The target is PhoP, the OmpR-family two-component response regulator of alkaline phosphatase synthesis from Mucilaginibacter xinganensis, possibly represented here by a single domain.

Target sequence: MPAQPVMLINNGIISMKNIIVISTDSNLAETLTGALPYNFTCAEAFEHPDQLFAQLNRLNPDLVIIDFMLDDLNGGGTVHQIKSDSRWRSLPVIILSEFSAEQMSNKFGSDAMIKKPFNFTELDTLIKQLL

Starting minibinder sequence: DEESEEERERRKREFIYYDSSFIIVILKDQLDKVDPELKKEIEKLAEELEEFVEKIKEGEESVDELKKEMKELWKKFKEIAKKIEEEEARRKRR

This is the structural model for those sequences.
Amino acid sequence: MPAQPVMLINNGIISMKNIIVISTDSNLAETLTGALPYNFTCAEAFEHPDQLFAQLNRLNPDLVIIDFMLDDLNGGGTVHQIKSDSRWRSLPVIILSEFSAEQMSNKFGSDAMIKKPFNFTELDTLIKQLL
Amino acid sequence: DEESEEERERRKREFIYYDSSFIIVILKDQLDKVDPELKKEIEKLAEELEEFVEKIKEGEESVDELKKEMKELWKKFKEIAKKIEEEEARRKRR
């Protein structure tokens, strides 16, 4: 195993993990960037998978965080879009949900779920497990 | 690699199917956690969604018709979700 700890920022800023956040809370990515040692970027959900895939190609994230309650659709469909595509099915996905349903991730293929409201330590634990 | 029109239609139907199916999972998980009156509302919406999912599987309706119906069902779900949250808040005050 390489002798490069995940937490170390050597001389390269590019070692920082990129995480996209699909949420109706437009401030969430900024809030998380201020609290956790990752690069969080706002992203969008789309009914048509081509737009989602174009976004993923452009952003090339290491992990996706998806809010279940989006304005006109829910995050479950977006998880399905990601996990049914051979390019993206290995991309870790965390669902943020107002509802506690531990079996929900198994049903729809997300890698983890976290109930809102959540603390940053809880989220970071999940991110570290999946990265 | 460019998708055919047929493949594009299939993926749109799959999105609607999974979007709707996730709501059913949430609704059924709530049935034993809410008061009887709200339970009845949840059961009614879950039945509507199950019928809608069967309609998607049958493939007889256009994607545009399915999207319109999905948006109406999503509005109903958001209304119920608000009631669930209000019920939880009342229970916390006891």

Every structure and binding outcome below is a computed prediction, and none has been measured.

## Trial 1: F15→E/I26→M

Both positions lie in the binder's first helix. F15 rests against target E47, L73, G77 and Q81, and I26 against target F68, F99 and M104.

The variant ranks lower than the starting design, which remains the parent sequence. E15 trades all that packing for a hydrogen bond to Q81, and M26 misses M104. Reduced nonpolar contact at either site could explain the drop.

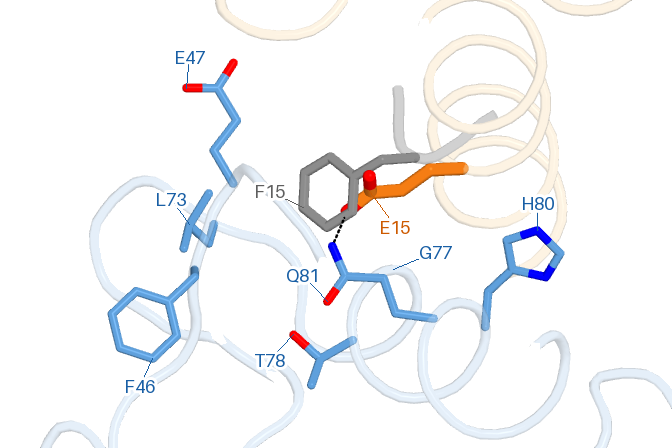
F15→E beside target E47, L73, G77 and Q81, with the old side chain gray, the new one orange and target residues blue. Here and below, any dashes link polar atoms that lie close in one sampled model; some don't hold up in repeat predictions, and the text doesn't count them.

## Trial 2: D19→Q/V25→I

In the first helix, D19 hydrogen-bonds to target loop residue N74, and V25 touches target K107.

By the model, this design is more likely to bind, and it becomes the parent sequence. Q19 keeps a backbone hydrogen bond to N74 and packs against it, while I25 also reaches target F108. The added packing may help, as may removing a negative charge near an acidic target loop.

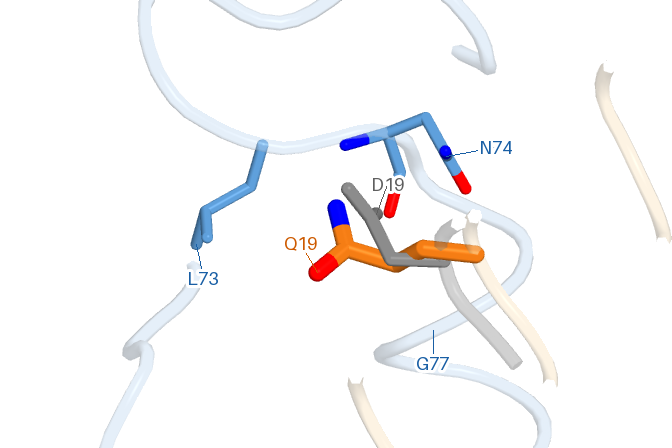
D19→Q with target L73, N74 and G77.

## Trial 3: R8→W/I26→Q/E88→R

Binder R8 only grazes target H48, and I26 sits on target F68, F99 and M104. E88, in the third helix, forms a salt bridge with target K115.

The design ranks far lower and is dropped. W8 gains packing on target H48 and P49, but Q26 puts a polar amide in a hydrophobic patch. R88 hydrogen-bonds to the backbone of target E98, yet brings positive charge close to K115. The misplaced amide and the charge reversal are both plausible causes.

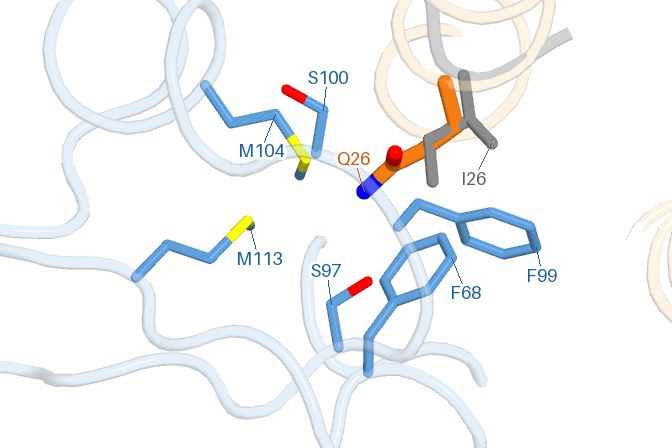
I26→Q among target F68, F99 and M104.

## Trial 4: Y18→F/S21→E/F22→E

Along the first helix, Y18 leans on target H80, S21 has no stable contact, and F22 lies against target F68, G76 and F108.

Binding is less likely, by the model, so the parent sequence stays. F18 and E21 both reach F108, and E21 pairs with target K107. However, E22 sits among target F68, M104 and F108, where the cost of burying a carboxylate probably outweighs those gains.

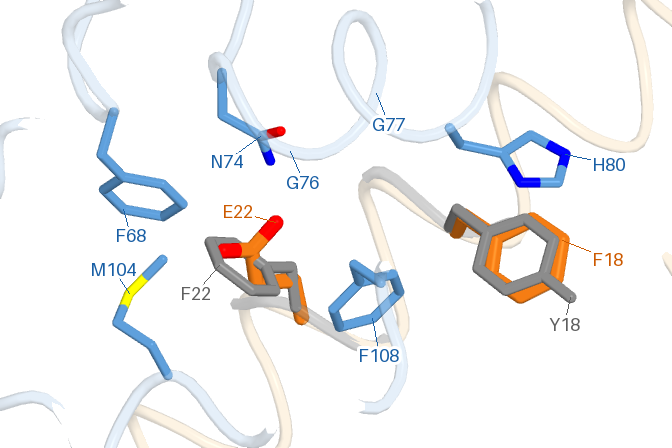
F22→E and Y18→F near target F68, H80, M104 and F108.

## Trial 5: Y18→V/I26→V/E85→L

Binder Y18 touches target H80, and I26 touches target F68, F99 and M104. In the third helix, E85 lies against the like-charged target E98.

This combination ranks higher, and all three edits carry forward. The smaller valines keep their predecessors' partners, while L85 packs on E98 and F99. Replacing charge repulsion with hydrophobic contact is an appealing explanation, although the valines may contribute too.

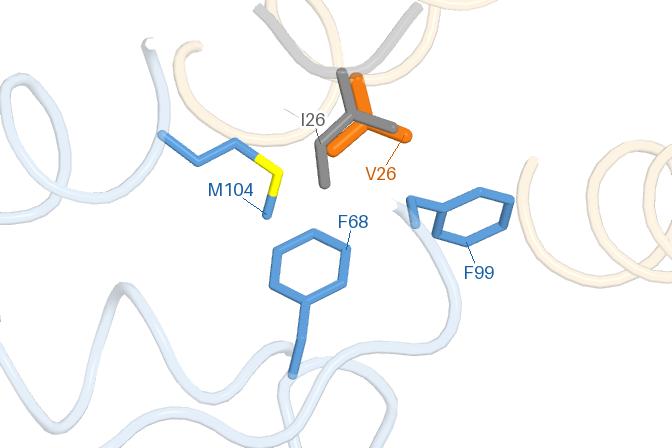
I26→V against target F68, F99 and M104.

## Trial 6: S4→T/D29→Q

S4, in the binder's opening loop, has no lasting target contact. D29, in the first helix, skims target S100 and A101.

The ranking is essentially unchanged, and neither edit is kept. T4 stays clear of the target and Q29 only brushes S100, so there is little new interaction to register.

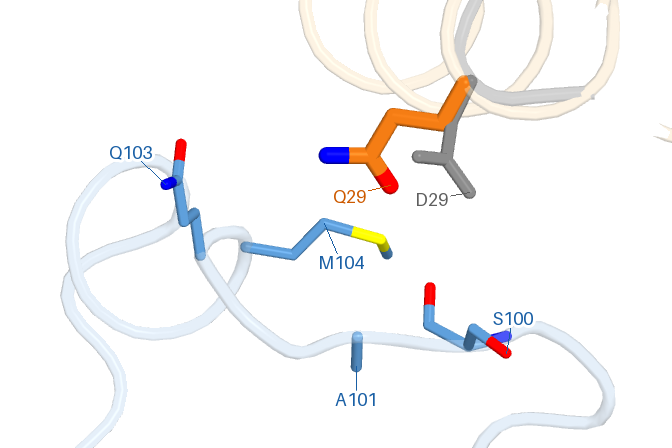
D29→Q near target S100, A101 and Q103.

## Trial 7: S21→Q/M70→Y

Neither S21 in the first helix nor M70 in the third touches the target consistently.

The model finds this design about as likely to bind as the parent sequence, which is retained. Q21 reaches target F108 and Y70 hydrogen-bonds to target N74, while binder Q19 loses touch with target L73. The gains may be too small to matter here.

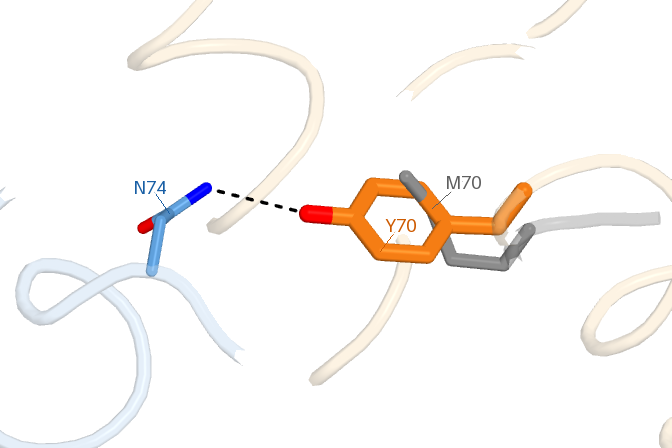
M70→Y beside target N74.

## Trial 8: S21→Q/K57→A/K75→R

Binder S21, K57 and K75, one in each helix, all lack stable target contacts.

The variant ranks about level, leaving the parent sequence in place. None of the replacements engages the target either, which probably explains the flat result. Even the contact between Q21 and target F108 from trial 7 does not recur.

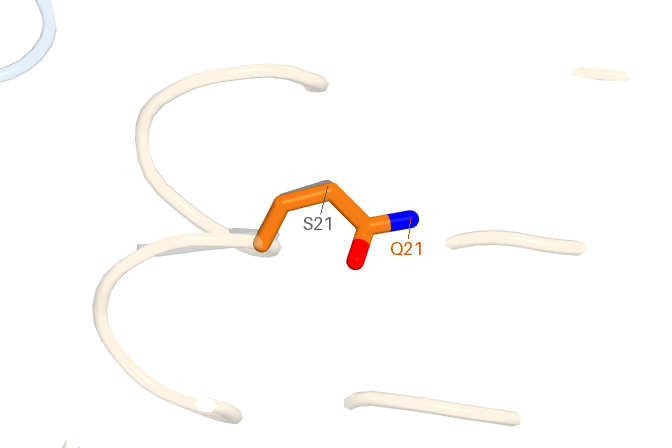
S21→Q, with no target residue close enough to be drawn.

## Trial 9: V18→I/K78→L

Binder V18 rests on target H80. K78, in the third helix, packs against target M69 and hydrogen-bonds to the backbone of target D71.

These edits make binding less likely, by the model, and are discarded. I18 adds contact with target F108, but binder E14 loses its hydrogen bond to H80. L78 still touches M69 but has no side-chain donor for D71. This acidic loop may suit lysine, which offers both a nonpolar stem and a charged tip.

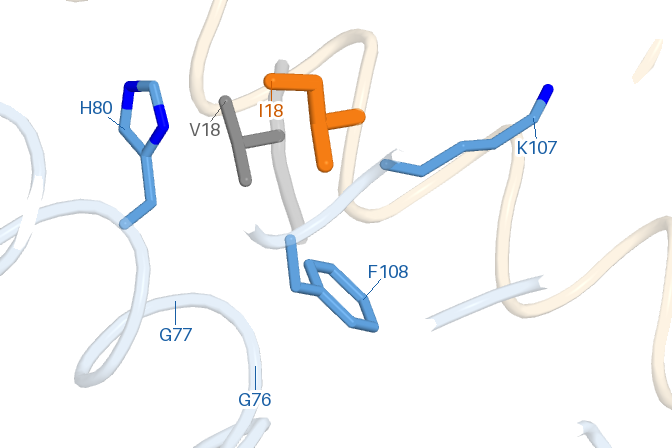
V18→I near target H80, K107 and F108.

## Trial 10: F15→L/F77→Y/L85→N

Binder F15 contacts target E47, G77 and Q81. In the third helix, F77 lies on target F68, M69 and F99, and L85 on target E98 and F99.

The result ranks lower, and the parent sequence stands. L15 gives up Q81, Y77 gives up F99, and N85 hardly reaches its former partners. The two more polar substitutions both loosen contact with F99, a plausible source of the loss.

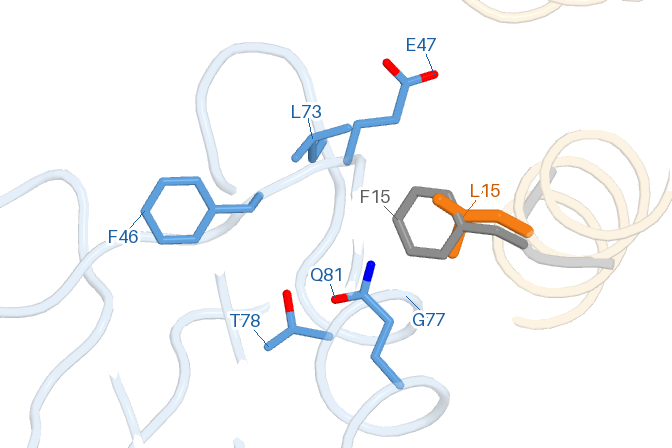
F15→L with target E47, G77 and Q81.

## Trial 11: V18→A/F22→P/D29→E

In the first helix, V18 touches target H80, F22 touches target G76, K107 and F108, and D29 grazes target S100 and A101.

By the model, the variant is less likely to bind, so it is set aside. A18 keeps H80, P22 keeps only F108, and E29 just brushes target Q103. Binder E14 loses H80, and V26 loses target F68. Proline cannot donate a backbone hydrogen bond and may distort the helix that carries these contacts.

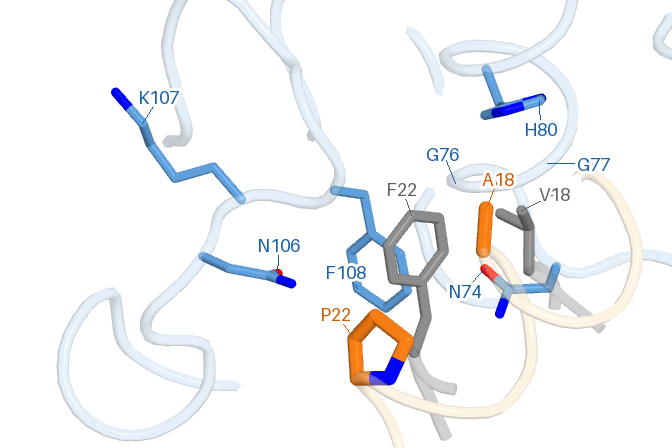
F22→P and V18→A near target G76, H80, K107 and F108.

## Trial 12: F15→L/M70→Y

Binder F15 packs against target E47, G77 and Q81, while M70 has no stable partner.

The pair ranks higher and gives the new parent sequence. L15 packs on G77 and Q81, and Y70 hydrogen-bonds to target N74. Salt bridges also appear from binder K71 to target E47 and from binder K78 to target D72.

Since Y70 brings no net gain in trial 7, the smaller leucine may help the helices settle, perhaps together with the tyrosine. The result also suggests that the loss in trial 10 comes from the edits at 77 or 85.

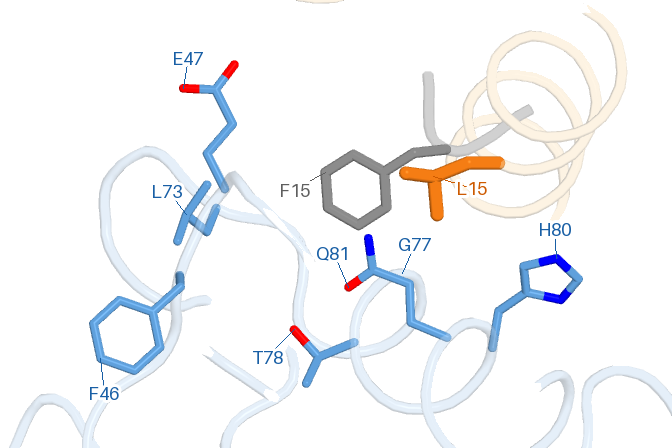
F15→L beside target E47, G77, H80 and Q81.

## Trial 13: I16→L/D29→Q

In the first helix, I16 makes no lasting target contact, and D29 skims target S100 and A101.

There is no real change in rank, and the parent sequence is kept. L16 stays off the target, and Q29 only grazes target S100 and Q103, apparently too lightly to count.

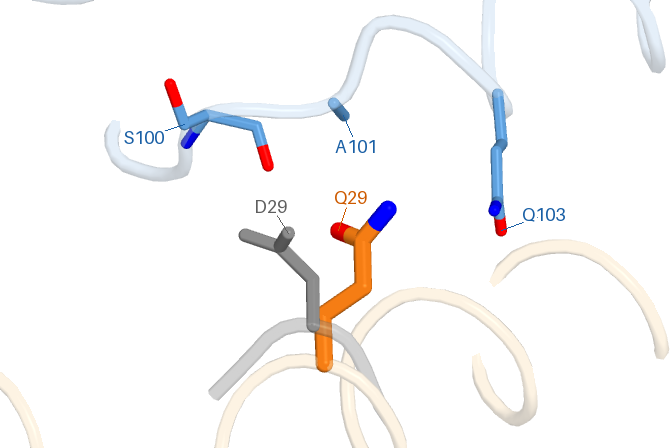
D29→Q near target S100, A101 and Q103.

## Trial 14: Q19→Y/F22→L/W74→L

Binder Q19 contacts target N74 and G77, and F22 contacts target F68, G76 and F108. W74, in the third helix, spans target M69, D72, L73 and N74 and hydrogen-bonds to the D71 backbone.

The model judges this design far less likely to bind, and it is dropped. Y19 and L22 preserve their predecessors' contacts, but L74 touches only D72. The salt bridges from binder K71 and K78 also disappear. Losing the indole is the likeliest cause, as leucine has neither its broad face nor its hydrogen-bond donor.

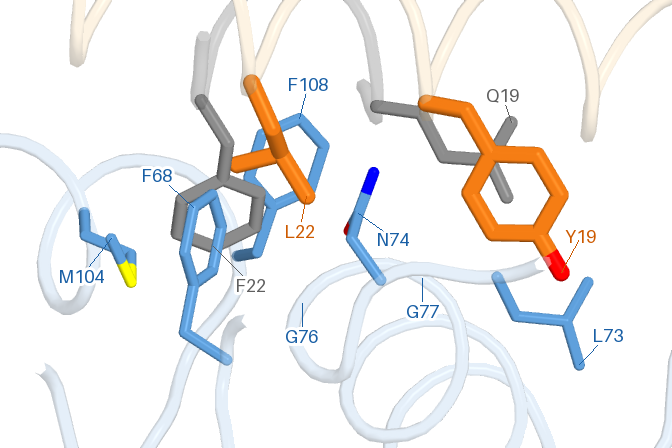
F22→L and Q19→Y near target F68, N74, G77 and F108.

## Trial 15: F22→G/D29→Q/Q30→E

In the first helix, F22 packs on target F68, G76 and F108, D29 grazes target S100 and A101, and Q30 touches target F99.

The design ranks higher, and all three edits enter the parent sequence. G22 makes only faint contact and E30 keeps F99. Q29 now hydrogen-bonds to the S100 backbone and packs on A101. Binder V18 and S21 reach target K107, and V18 also reaches F108.

Glycine usually destabilizes a helix, but removing the ring may let this one lie closer to the target. That could explain why Q29 engages here and not in trials 6 and 13, though no edit is isolated.

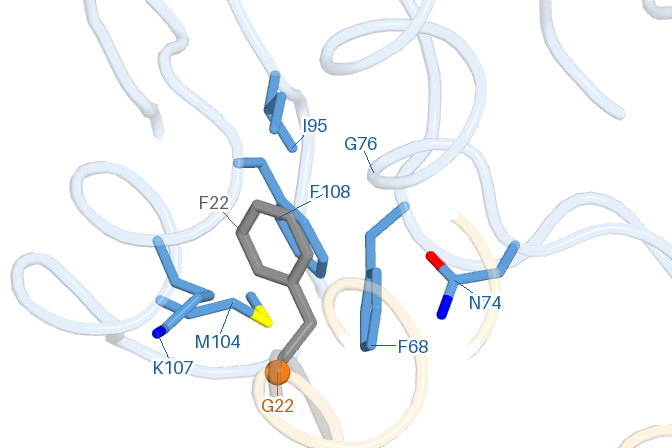
F22→G near target F68, M104, K107 and F108.

## Trial 16: S21→W/V26→Y/E30→M

Binder S21 touches target K107, V26 sits on target F68, F99 and M104, and E30 rests on F99.

The variant ranks far lower, so the parent sequence holds. W21 keeps K107, but Y26 loses F68 and M30 leaves the interface. Binder V18, I25 and Q29 lose contacts too, suggesting that the bulky rings push the first helix away.

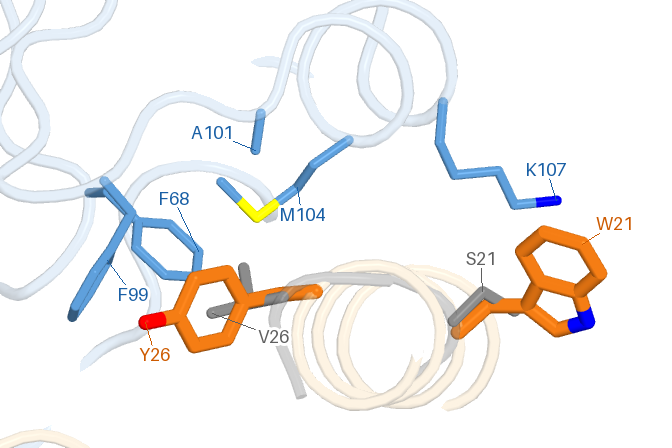
V26→Y and S21→W near target F68, F99, M104 and K107.

## Trial 17: W74→V/L85→G

Binder W74 covers target F68, M69, D72, L73 and N74 and hydrogen-bonds to the D71 backbone. L85 packs on target E98 and F99.

Binding becomes far less likely, by the model, and the edits are rejected. Neither V74 nor G85 holds any stable target contact. The third helix probably loses its grip at both sites, in keeping with trials 10 and 14.

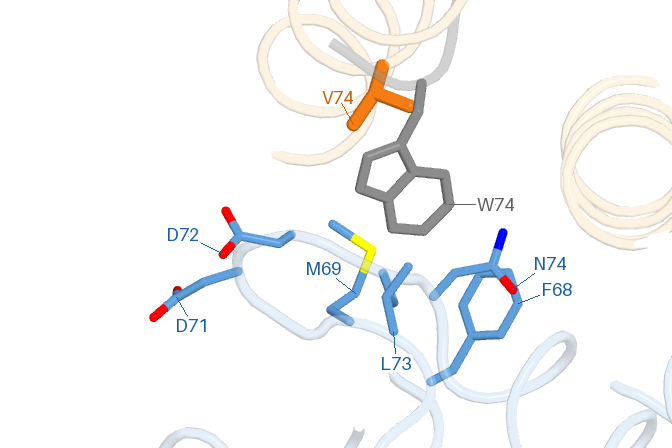
W74→V beside target F68, M69, D71, D72, L73 and N74.

## What this target favors

The best design comes from trial 15. It ranks far higher than the start, and its interface is predicted with confidence. It carries F15→L/Y18→V/D19→Q/F22→G/V25→I/I26→V/D29→Q/Q30→E/M70→Y/E85→L.

Final sequence: DEESEEERERRKRELIYVQSSGIIIVLKQELDKVDPELKKEIEKLAEELEEFVEKIKEGEESVDELKKEYKELWKKFKEIAKKILEEEARRKRR

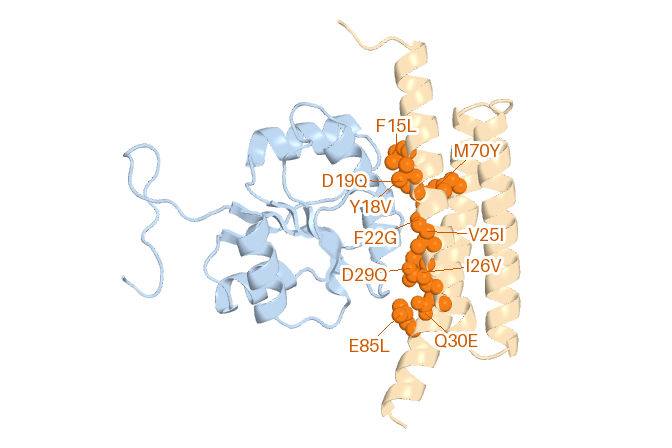
The whole final complex, with the target pale blue, the binder pale orange and side chains that differ from the start as orange spheres.

Because the edits come in groups, preferences at single positions remain inferences. On the binder's third helix, the predictions favor W74 across the target loop from F68 to N74, with K78 beside target D71 and D72. Nonpolar F77, A81, I84 and L85 cover the patch around target M69 and F99. At the edges, binder K71 pairs with target E47, E88 pairs with target K115, and Y70 hydrogen-bonds to target N74.

On the first helix, the predictions favor compact side chains: L15 against target G77 and Q81, V18 against target H80 and F108, I25 against target M104 and K107, and V26 against target F68, F99 and M104. Glycine at 22 appears to permit a close fit, with neutral glutamines at 19 and 29 meeting target N74 and S100.

The predictions disfavor shrinking W74, replacing K78 with leucine, placing polar or bulky residues at 26, putting glutamate or proline at 22, giving up nonpolar contact at 15, 77 or 85, and bringing positive charge toward target K115.